User: The target is a bacterial DUF370 domain-containing protein.

Target sequence: MFLHIGGDYMVFTKDIVAIIDMERSTVSQDTRNFLKTSEEEGFIVNVDENELPKSIIITQGKYSNKVYLSPISTTTLYKRFMKKE

Starting antibody Fv, numbered sequentially along each chain: VH: DVQLQESGPSLVKPSQTLSLTCSVTGDSIKNKLWSWIRKFPGNRLEYMGFVLSGDLTGYNPSLKSRISITRDTSKNQYYLDLNSVTTEDTATYYCANTHNGYWGQGTLVTVSA VL: DIVLTQSPATLSVTPGNSVSLSCRASQSITGALHWYQQKSHESPRLLIKYASILLSGIPSRFSGSGSGTDFTLSINSVETEDFGMYFCQQLFGLHFTFGGGTKLEIK

Reply: All structures and outcomes here come from a prediction model, not measurement, so real binding may differ.

User: What does the first trial, heavy N31D/L33R/Y59R, do?

Reply: In CDR-H1, Asn31 hydrogen-bonds to the target backbone from Gly61 to Tyr63, and the Leu33 backbone bonds to target Gln60. Heavy Tyr59 grazes target Asp30. Predicted binding is greatly reduced, so the start remains the parent sequence. No reliable pose emerges to show which new charge is poorly tolerated.

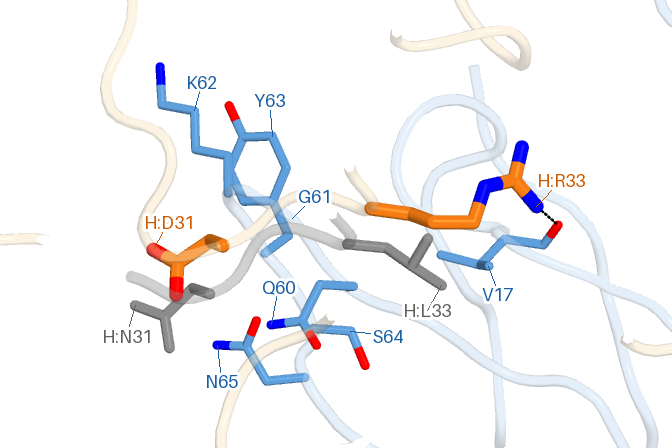
Heavy N31D/L33R near target Gln60, Gly61 and Lys62, with old side chains gray, new ones orange and target residues blue. These views use one predicted model apiece and draw its polar contacts as dashes; a bond that most other predictions lack is treated as absent in the text.

User: What about light T30E/F92N/F96L?

Reply: Thr30 in CDR-L1 rests against target Thr74, Thr75 and Tyr78. In CDR-L3, Phe92 meets target Asp21 and Thr74, and Phe96 covers target Ala18. The variant comes out behind in the prediction. Light Glu30 hydrogen-bonds to both threonines, but Asn92 loses a backbone bond to target Asp21, and Leu96 makes no lasting contact. The CDR-L3 losses may outweigh the new bonds.

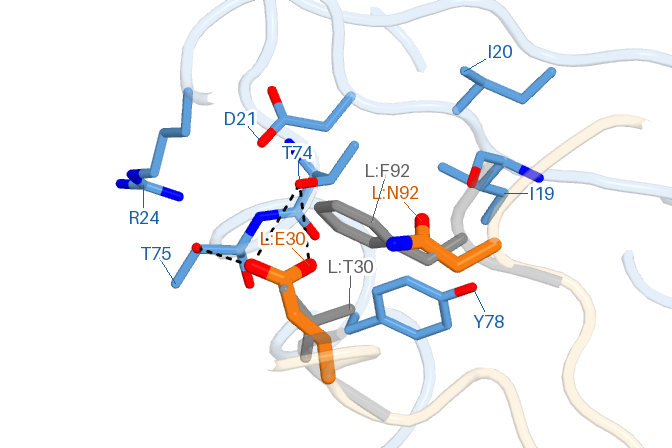
Light T30E/F92N beside target Asp21, Thr74, Thr75 and Tyr78.

User: And heavy N31M/L52Q/L56H?

Reply: Heavy Asn31 holds the target's Gly61 loop. In CDR-H2, Leu52 touches target Asn65, and Leu56 lies on target Phe34, Thr37 and Ser38. Predicted binding is sharply reduced, with no dependable pose. Making both leucines polar may weaken hydrophobic packing, though no change is isolated.

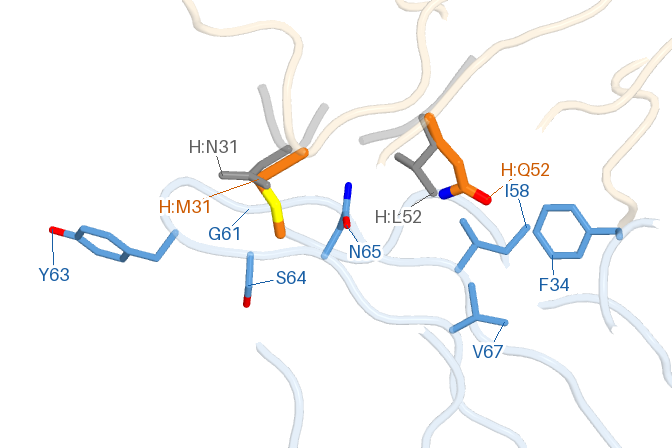
Heavy N31M/L52Q, overlaid on the parent's pose, near target Phe34, Gly61 and Asn65.

User: How does light T30E/F92N fare?

Reply: Light Thr30 again starts against the target's Thr74 helix, and light Phe92 against target Asp21. This pair comes out ahead in the prediction and becomes the parent sequence. Glu30 bonds to target Thr74 and Thr75, including the Thr75 backbone, while Asn92 only brushes target Ile19. A carboxylate suits those hydrogen-bond donors and plausibly supplies the gain. The second trial differs only by light F96L, which marks that change as harmful there.

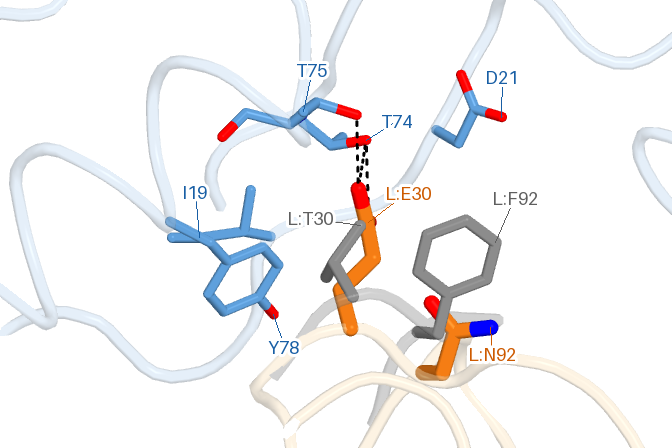
Light T30E/F92N with target Ile19, Asp21, Thr74 and Thr75.

User: What happens with heavy K30A/N31S plus light G31S?

Reply: Heavy Lys30 has no stable contact, heavy Asn31 bonds to target Gly61 and Lys62, and light Gly31 skims target Tyr78 and Met82. Predicted binding is improved, and all three changes carry forward. Heavy Ser31 keeps the backbone pairing with Gly61 and moves its side-chain bond there from Lys62. Light Ser31 replaces light Ala32 against Tyr78, and heavy Ala30 grazes target Asn65. Either serine could be helping through a closer fit.

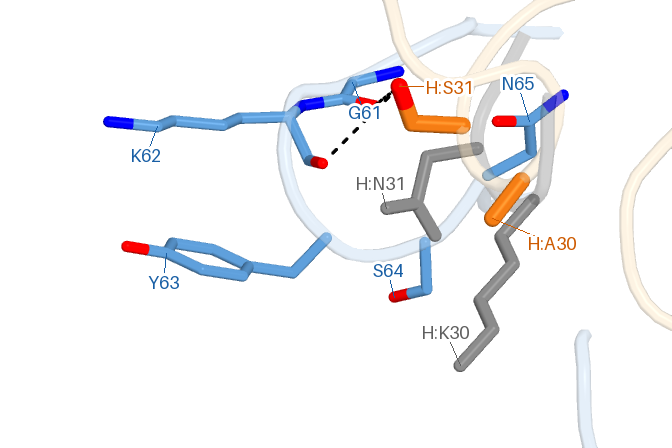
Heavy K30A/N31S beside target Gly61, Lys62 and Asn65.

User: What does heavy L52Y/S53Q do?

Reply: Heavy Leu52 lightly touches target Phe34, Ile58 and Asn65, while heavy Ser53 meets target Phe43 and bonds to Asn65. Predicted binding is essentially unchanged, so the parent sequence stays. Tyr52 reaches target Phe34, Ile58, Val67 and the Thr59 backbone, and Gln53 bonds to the Asn65 backbone. Bonds lost elsewhere, to target Gly61 and Gln60, may cancel those gains.

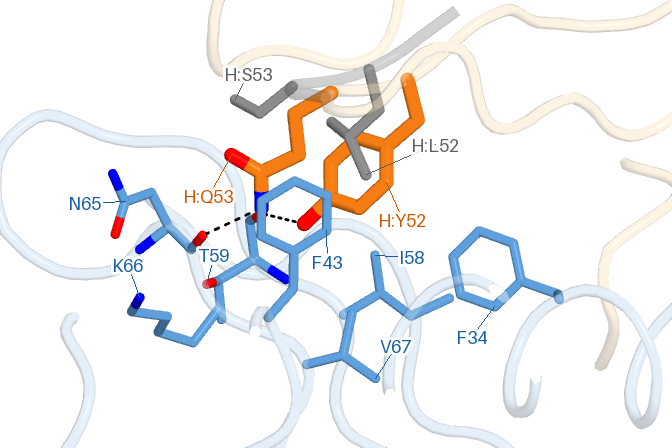
Heavy L52Y/S53Q among target Phe34, Phe43, Ile58 and Asn65.

User: And heavy G54N with light E30I?

Reply: Heavy Gly54 brushes target Glu41 and Phe43, and light Glu30 bonds to target Thr74 and Thr75. The prediction puts this variant behind. Asn54 settles against Phe43, and Ile30 still touches the target helix, but its hydrocarbon side chain cannot hydrogen-bond to the threonines. That is the likelier cost.

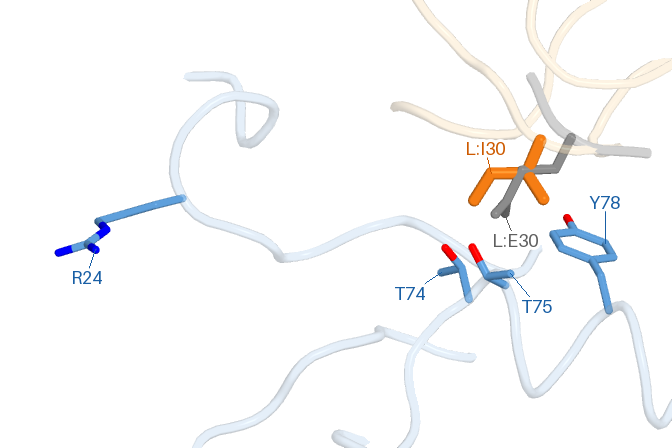
Light E30I facing target Thr74, Thr75 and Tyr78.

User: How about heavy F50L with light A32M/S52N?

Reply: Phe50 in CDR-H2 lies against target Phe34. Light Ala32 and Ser52 only just reach target Tyr78 and Met82, respectively. Predicted binding is greatly reduced, and the pose is uncertain. Losing an aromatic contact or crowding Tyr78 could each be responsible.

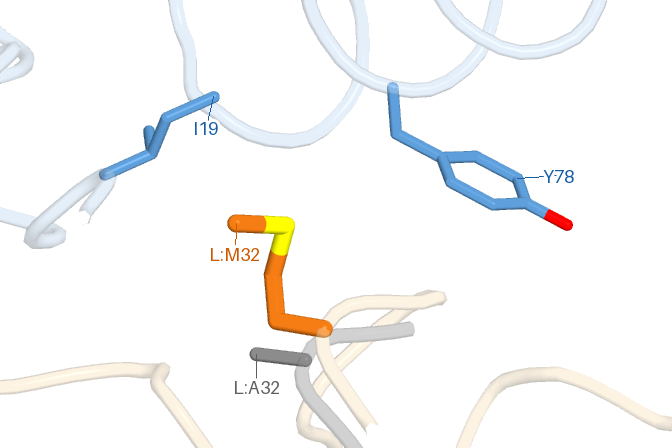
Light A32M near target Ile19 and Tyr78.

User: What comes of heavy F50R/L52G?

Reply: Both residues face target Phe34, heavy Phe50 firmly and Leu52 loosely. The pair comes out far behind in the prediction, without a trustworthy pose. Adding a charge and deleting a side chain probably leaves that hydrophobic patch poorly matched.

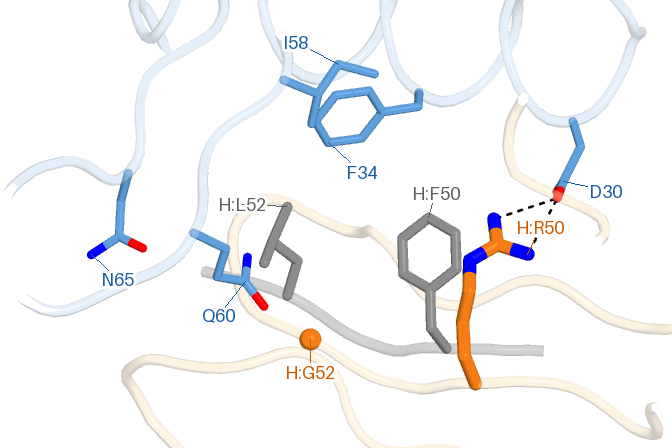
Heavy F50R/L52G near target Asp30, Phe34 and Ile58.

User: And heavy L33M/F50V with light E30D?

Reply: Heavy Leu33 bonds through its backbone to target Gln60, heavy Phe50 meets target Phe34, and light Glu30 holds target Thr74 and Thr75. Predicted binding is strongly reduced, and no pose is convincing. Aspartate may be too short to reach the threonines. All three Phe50 replacements also fare alike, suggesting the ring matters, although each comes with other changes.

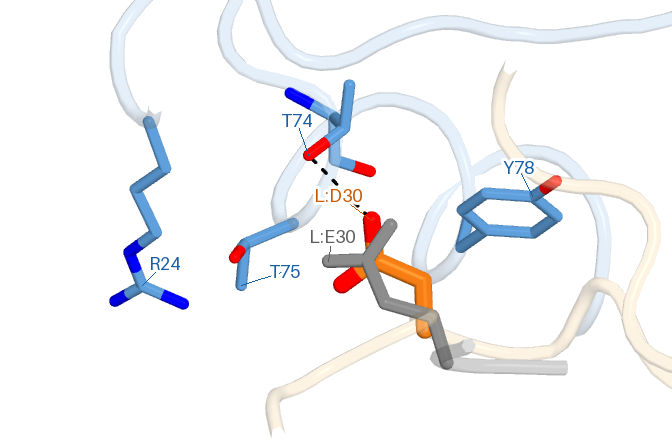
Light E30D beside target Thr74, Thr75 and Tyr78.

User: What about heavy S53A/H99F?

Reply: Heavy Ser53 bonds to target Asn65. His99 in CDR-H3 bonds to the backbone of target Ile16 and touches Val17. Here predicted binding is reduced. Ala53 and Phe99 preserve the packing, but neither side chain can hydrogen-bond, so at least one of the polar groups seems useful.

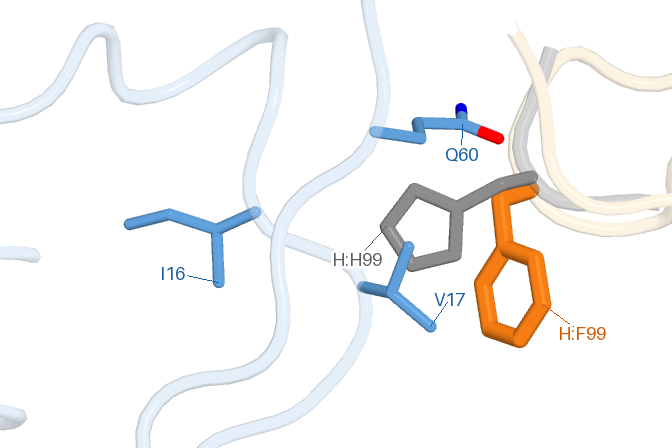
Heavy H99F with target Ile16, Val17 and Gln60.

User: How does heavy S31Q/G54T with light I53Q do?

Reply: Heavy Ser31 bonds twice to target Gly61, heavy Gly54 skims target Glu41 and Phe43, and Ile53 in CDR-L2 rests on target Phe81. This set comes out behind in the prediction. Heavy Gln31 keeps only the backbone bond, Thr54 finds no steady partner, and light Gln53 shifts to target Met82. Heavy Ser53 also releases target Asn65, so several small losses may add up.

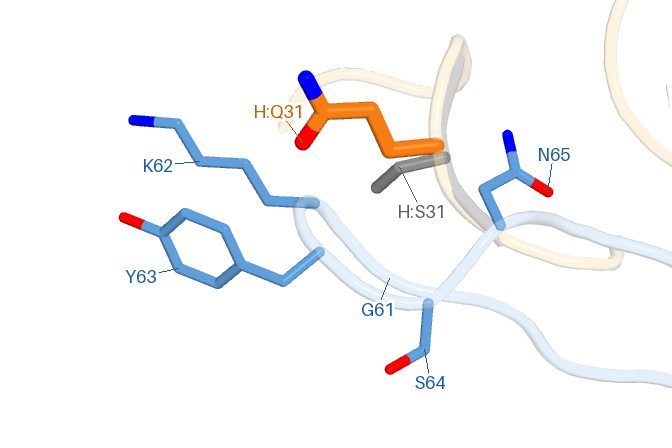
Heavy S31Q beside target Gly61 and Lys62.

User: What follows from heavy L56Q with light I29V?

Reply: Heavy Leu56 lies across target Phe34, Thr37, Ser38 and Phe43, while light Ile29 has no regular contact. Predicted binding is improved, giving a new parent sequence. Gln56 stays against both rings and adds a hydrogen bond to Ser38, so an amide appears to suit this partly polar surface. Val29 stays off the target, though an indirect effect is possible.

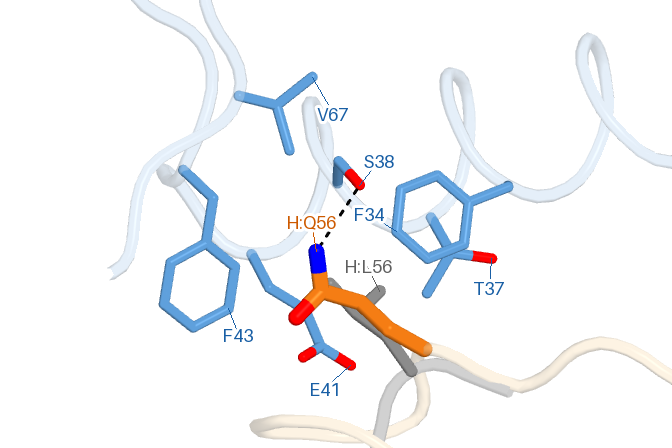
Heavy L56Q among target Phe34, Ser38 and Phe43.

User: And heavy G58S with light G93M?

Reply: Gly58 in CDR-H2 has no stable partner, and Gly93 in CDR-L3 grazes target Ala18 and Ile20. The variant comes out ahead in the prediction, and both changes are kept. Heavy Ser58 and the neighboring Tyr59 backbone now bond to target Asp30. Light Met93 only brushes target Ile20 and Ser25, so supplying donors to that carboxylate is the more apparent explanation.

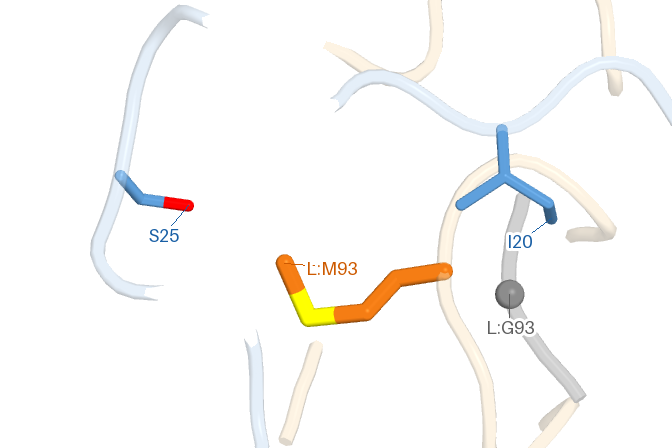
Light G93M near target Ile20 and Ser25.

User: What does heavy Q56L with light A32F do?

Reply: Heavy Gln56 bonds to target Ser38, and light Ala32 sits against target Tyr78. Predicted binding is greatly reduced. Phe32 reaches target Ile19, Thr74 and Tyr78, but Leu56 loses the Ser38 bond, and CDR-H2 gives up both Asp30 bonds and some Phe34 packing. Since earlier parents tolerate Leu56, the bulky ring may be shifting the whole antibody.

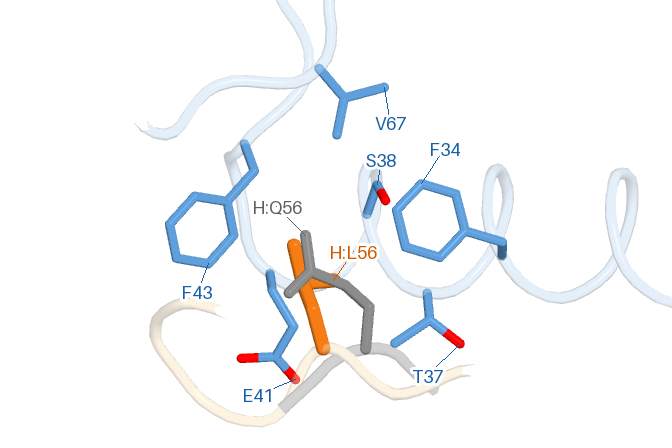
Heavy Q56L beside target Phe34, Thr37 and Ser38.

User: How about light S28I/S31R?

Reply: In CDR-L1, Ser28 skims target Arg24, and Ser31 touches target Tyr78. Predicted binding is about the same, and the parent sequence is retained. Ile28 remains marginal. Arg31 extends to target Met82 while light Ala32 loses Tyr78, which looks like an even exchange.

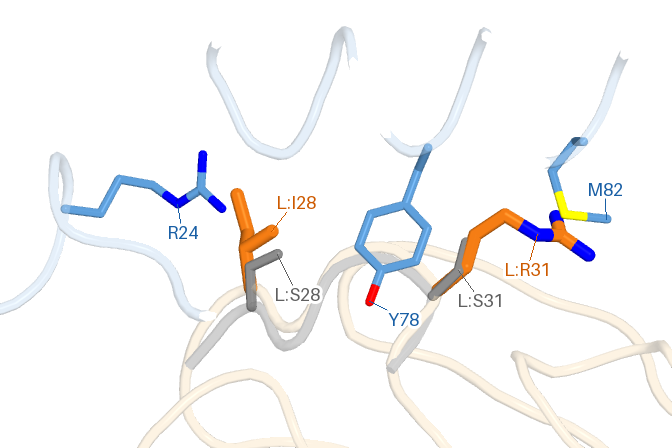
Light S28I/S31R with target Arg24, Tyr78 and Met82.

User: And heavy S31D with light K49T/Y50V?

Reply: Heavy Ser31 pairs with the backbone of target Gly61. Light Lys49, in the framework, has no steady contact, and Tyr50 in CDR-L2 covers target Tyr78, Phe81 and Met82. Predicted binding is improved, and the changes are adopted. Asp31 keeps the backbone pairing, Val50 retains Phe81 and Met82, and Thr49 stays off the target. Light Met93 and Leu94 gain target Arg24 and Ile20, respectively, while heavy His99 loses its bond to target Ile16. These contacts do not clearly explain the gain.

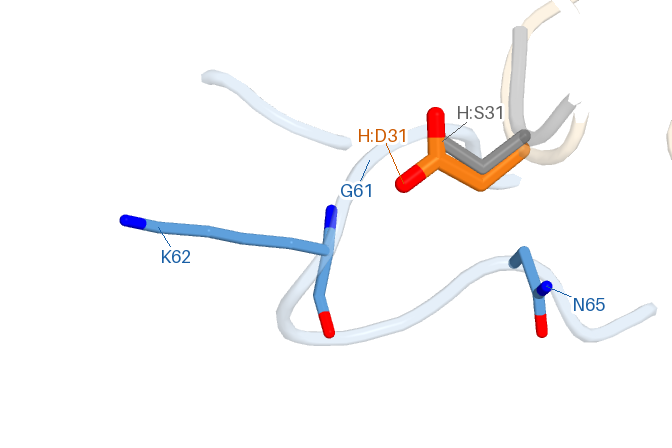
Heavy S31D near target Gly61, Lys62 and Asn65.

User: Which design is best overall?

Reply: That one, which comes out far ahead of the start in the prediction. It carries heavy K30A/N31D/L56Q/G58S and light I29V/T30E/G31S/K49T/Y50V/F92N/G93M.

Final sequence: VH: DVQLQESGPSLVKPSQTLSLTCSVTGDSIADKLWSWIRKFPGNRLEYMGFVLSGDQTSYNPSLKSRISITRDTSKNQYYLDLNSVTTEDTATYYCANTHNGYWGQGTLVTVSA VL: DIVLTQSPATLSVTPGNSVSLSCRASQSVESALHWYQQKSHESPRLLITVASILLSGIPSRFSGSGSGTDFTLSINSVETEDFGMYFCQQLNMLHFTFGGGTKLEIK

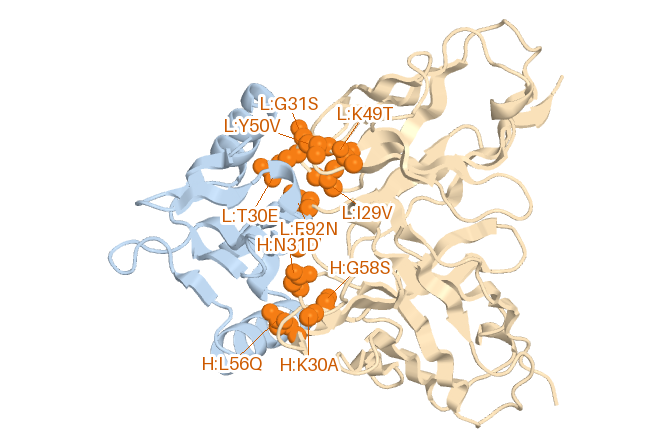
The final complex, with the target pale blue, the binder pale orange and side chains that differ from the start as orange spheres.

User: What does this target want from a binder?

Reply: The predictions favor hydrophobic packing bordered by well-placed hydrogen bonds, though most evidence comes from grouped changes. On the heavy chain, that means aromatic Phe50 and nonpolar Leu52 against target Phe34, an amide at 56 for target Ser38, and a small hydroxyl at 58 for target Asp30. Heavy 31 and 33 hold target Gly61 and Gln60 through their backbones, with Asn, Ser or Asp accepted at 31. Polar heavy Ser53 and His99 seem worth keeping.

On the light chain, they favor glutamate at 30 for target Thr74 and Thr75, small residues at 31 and 32 beside target Tyr78, and Phe96 over target Ala18. Light Leu94 meets target Ile20 and Phe34, and valine at light 50 suffices for target Phe81 and Met82.

They disfavor light F96L and variants that replace heavy Phe50, enlarge light Ala32 or give up light Glu30. Extra contact from a larger side chain brings no predicted gain in these trials when existing hydrogen bonds are lost along the way.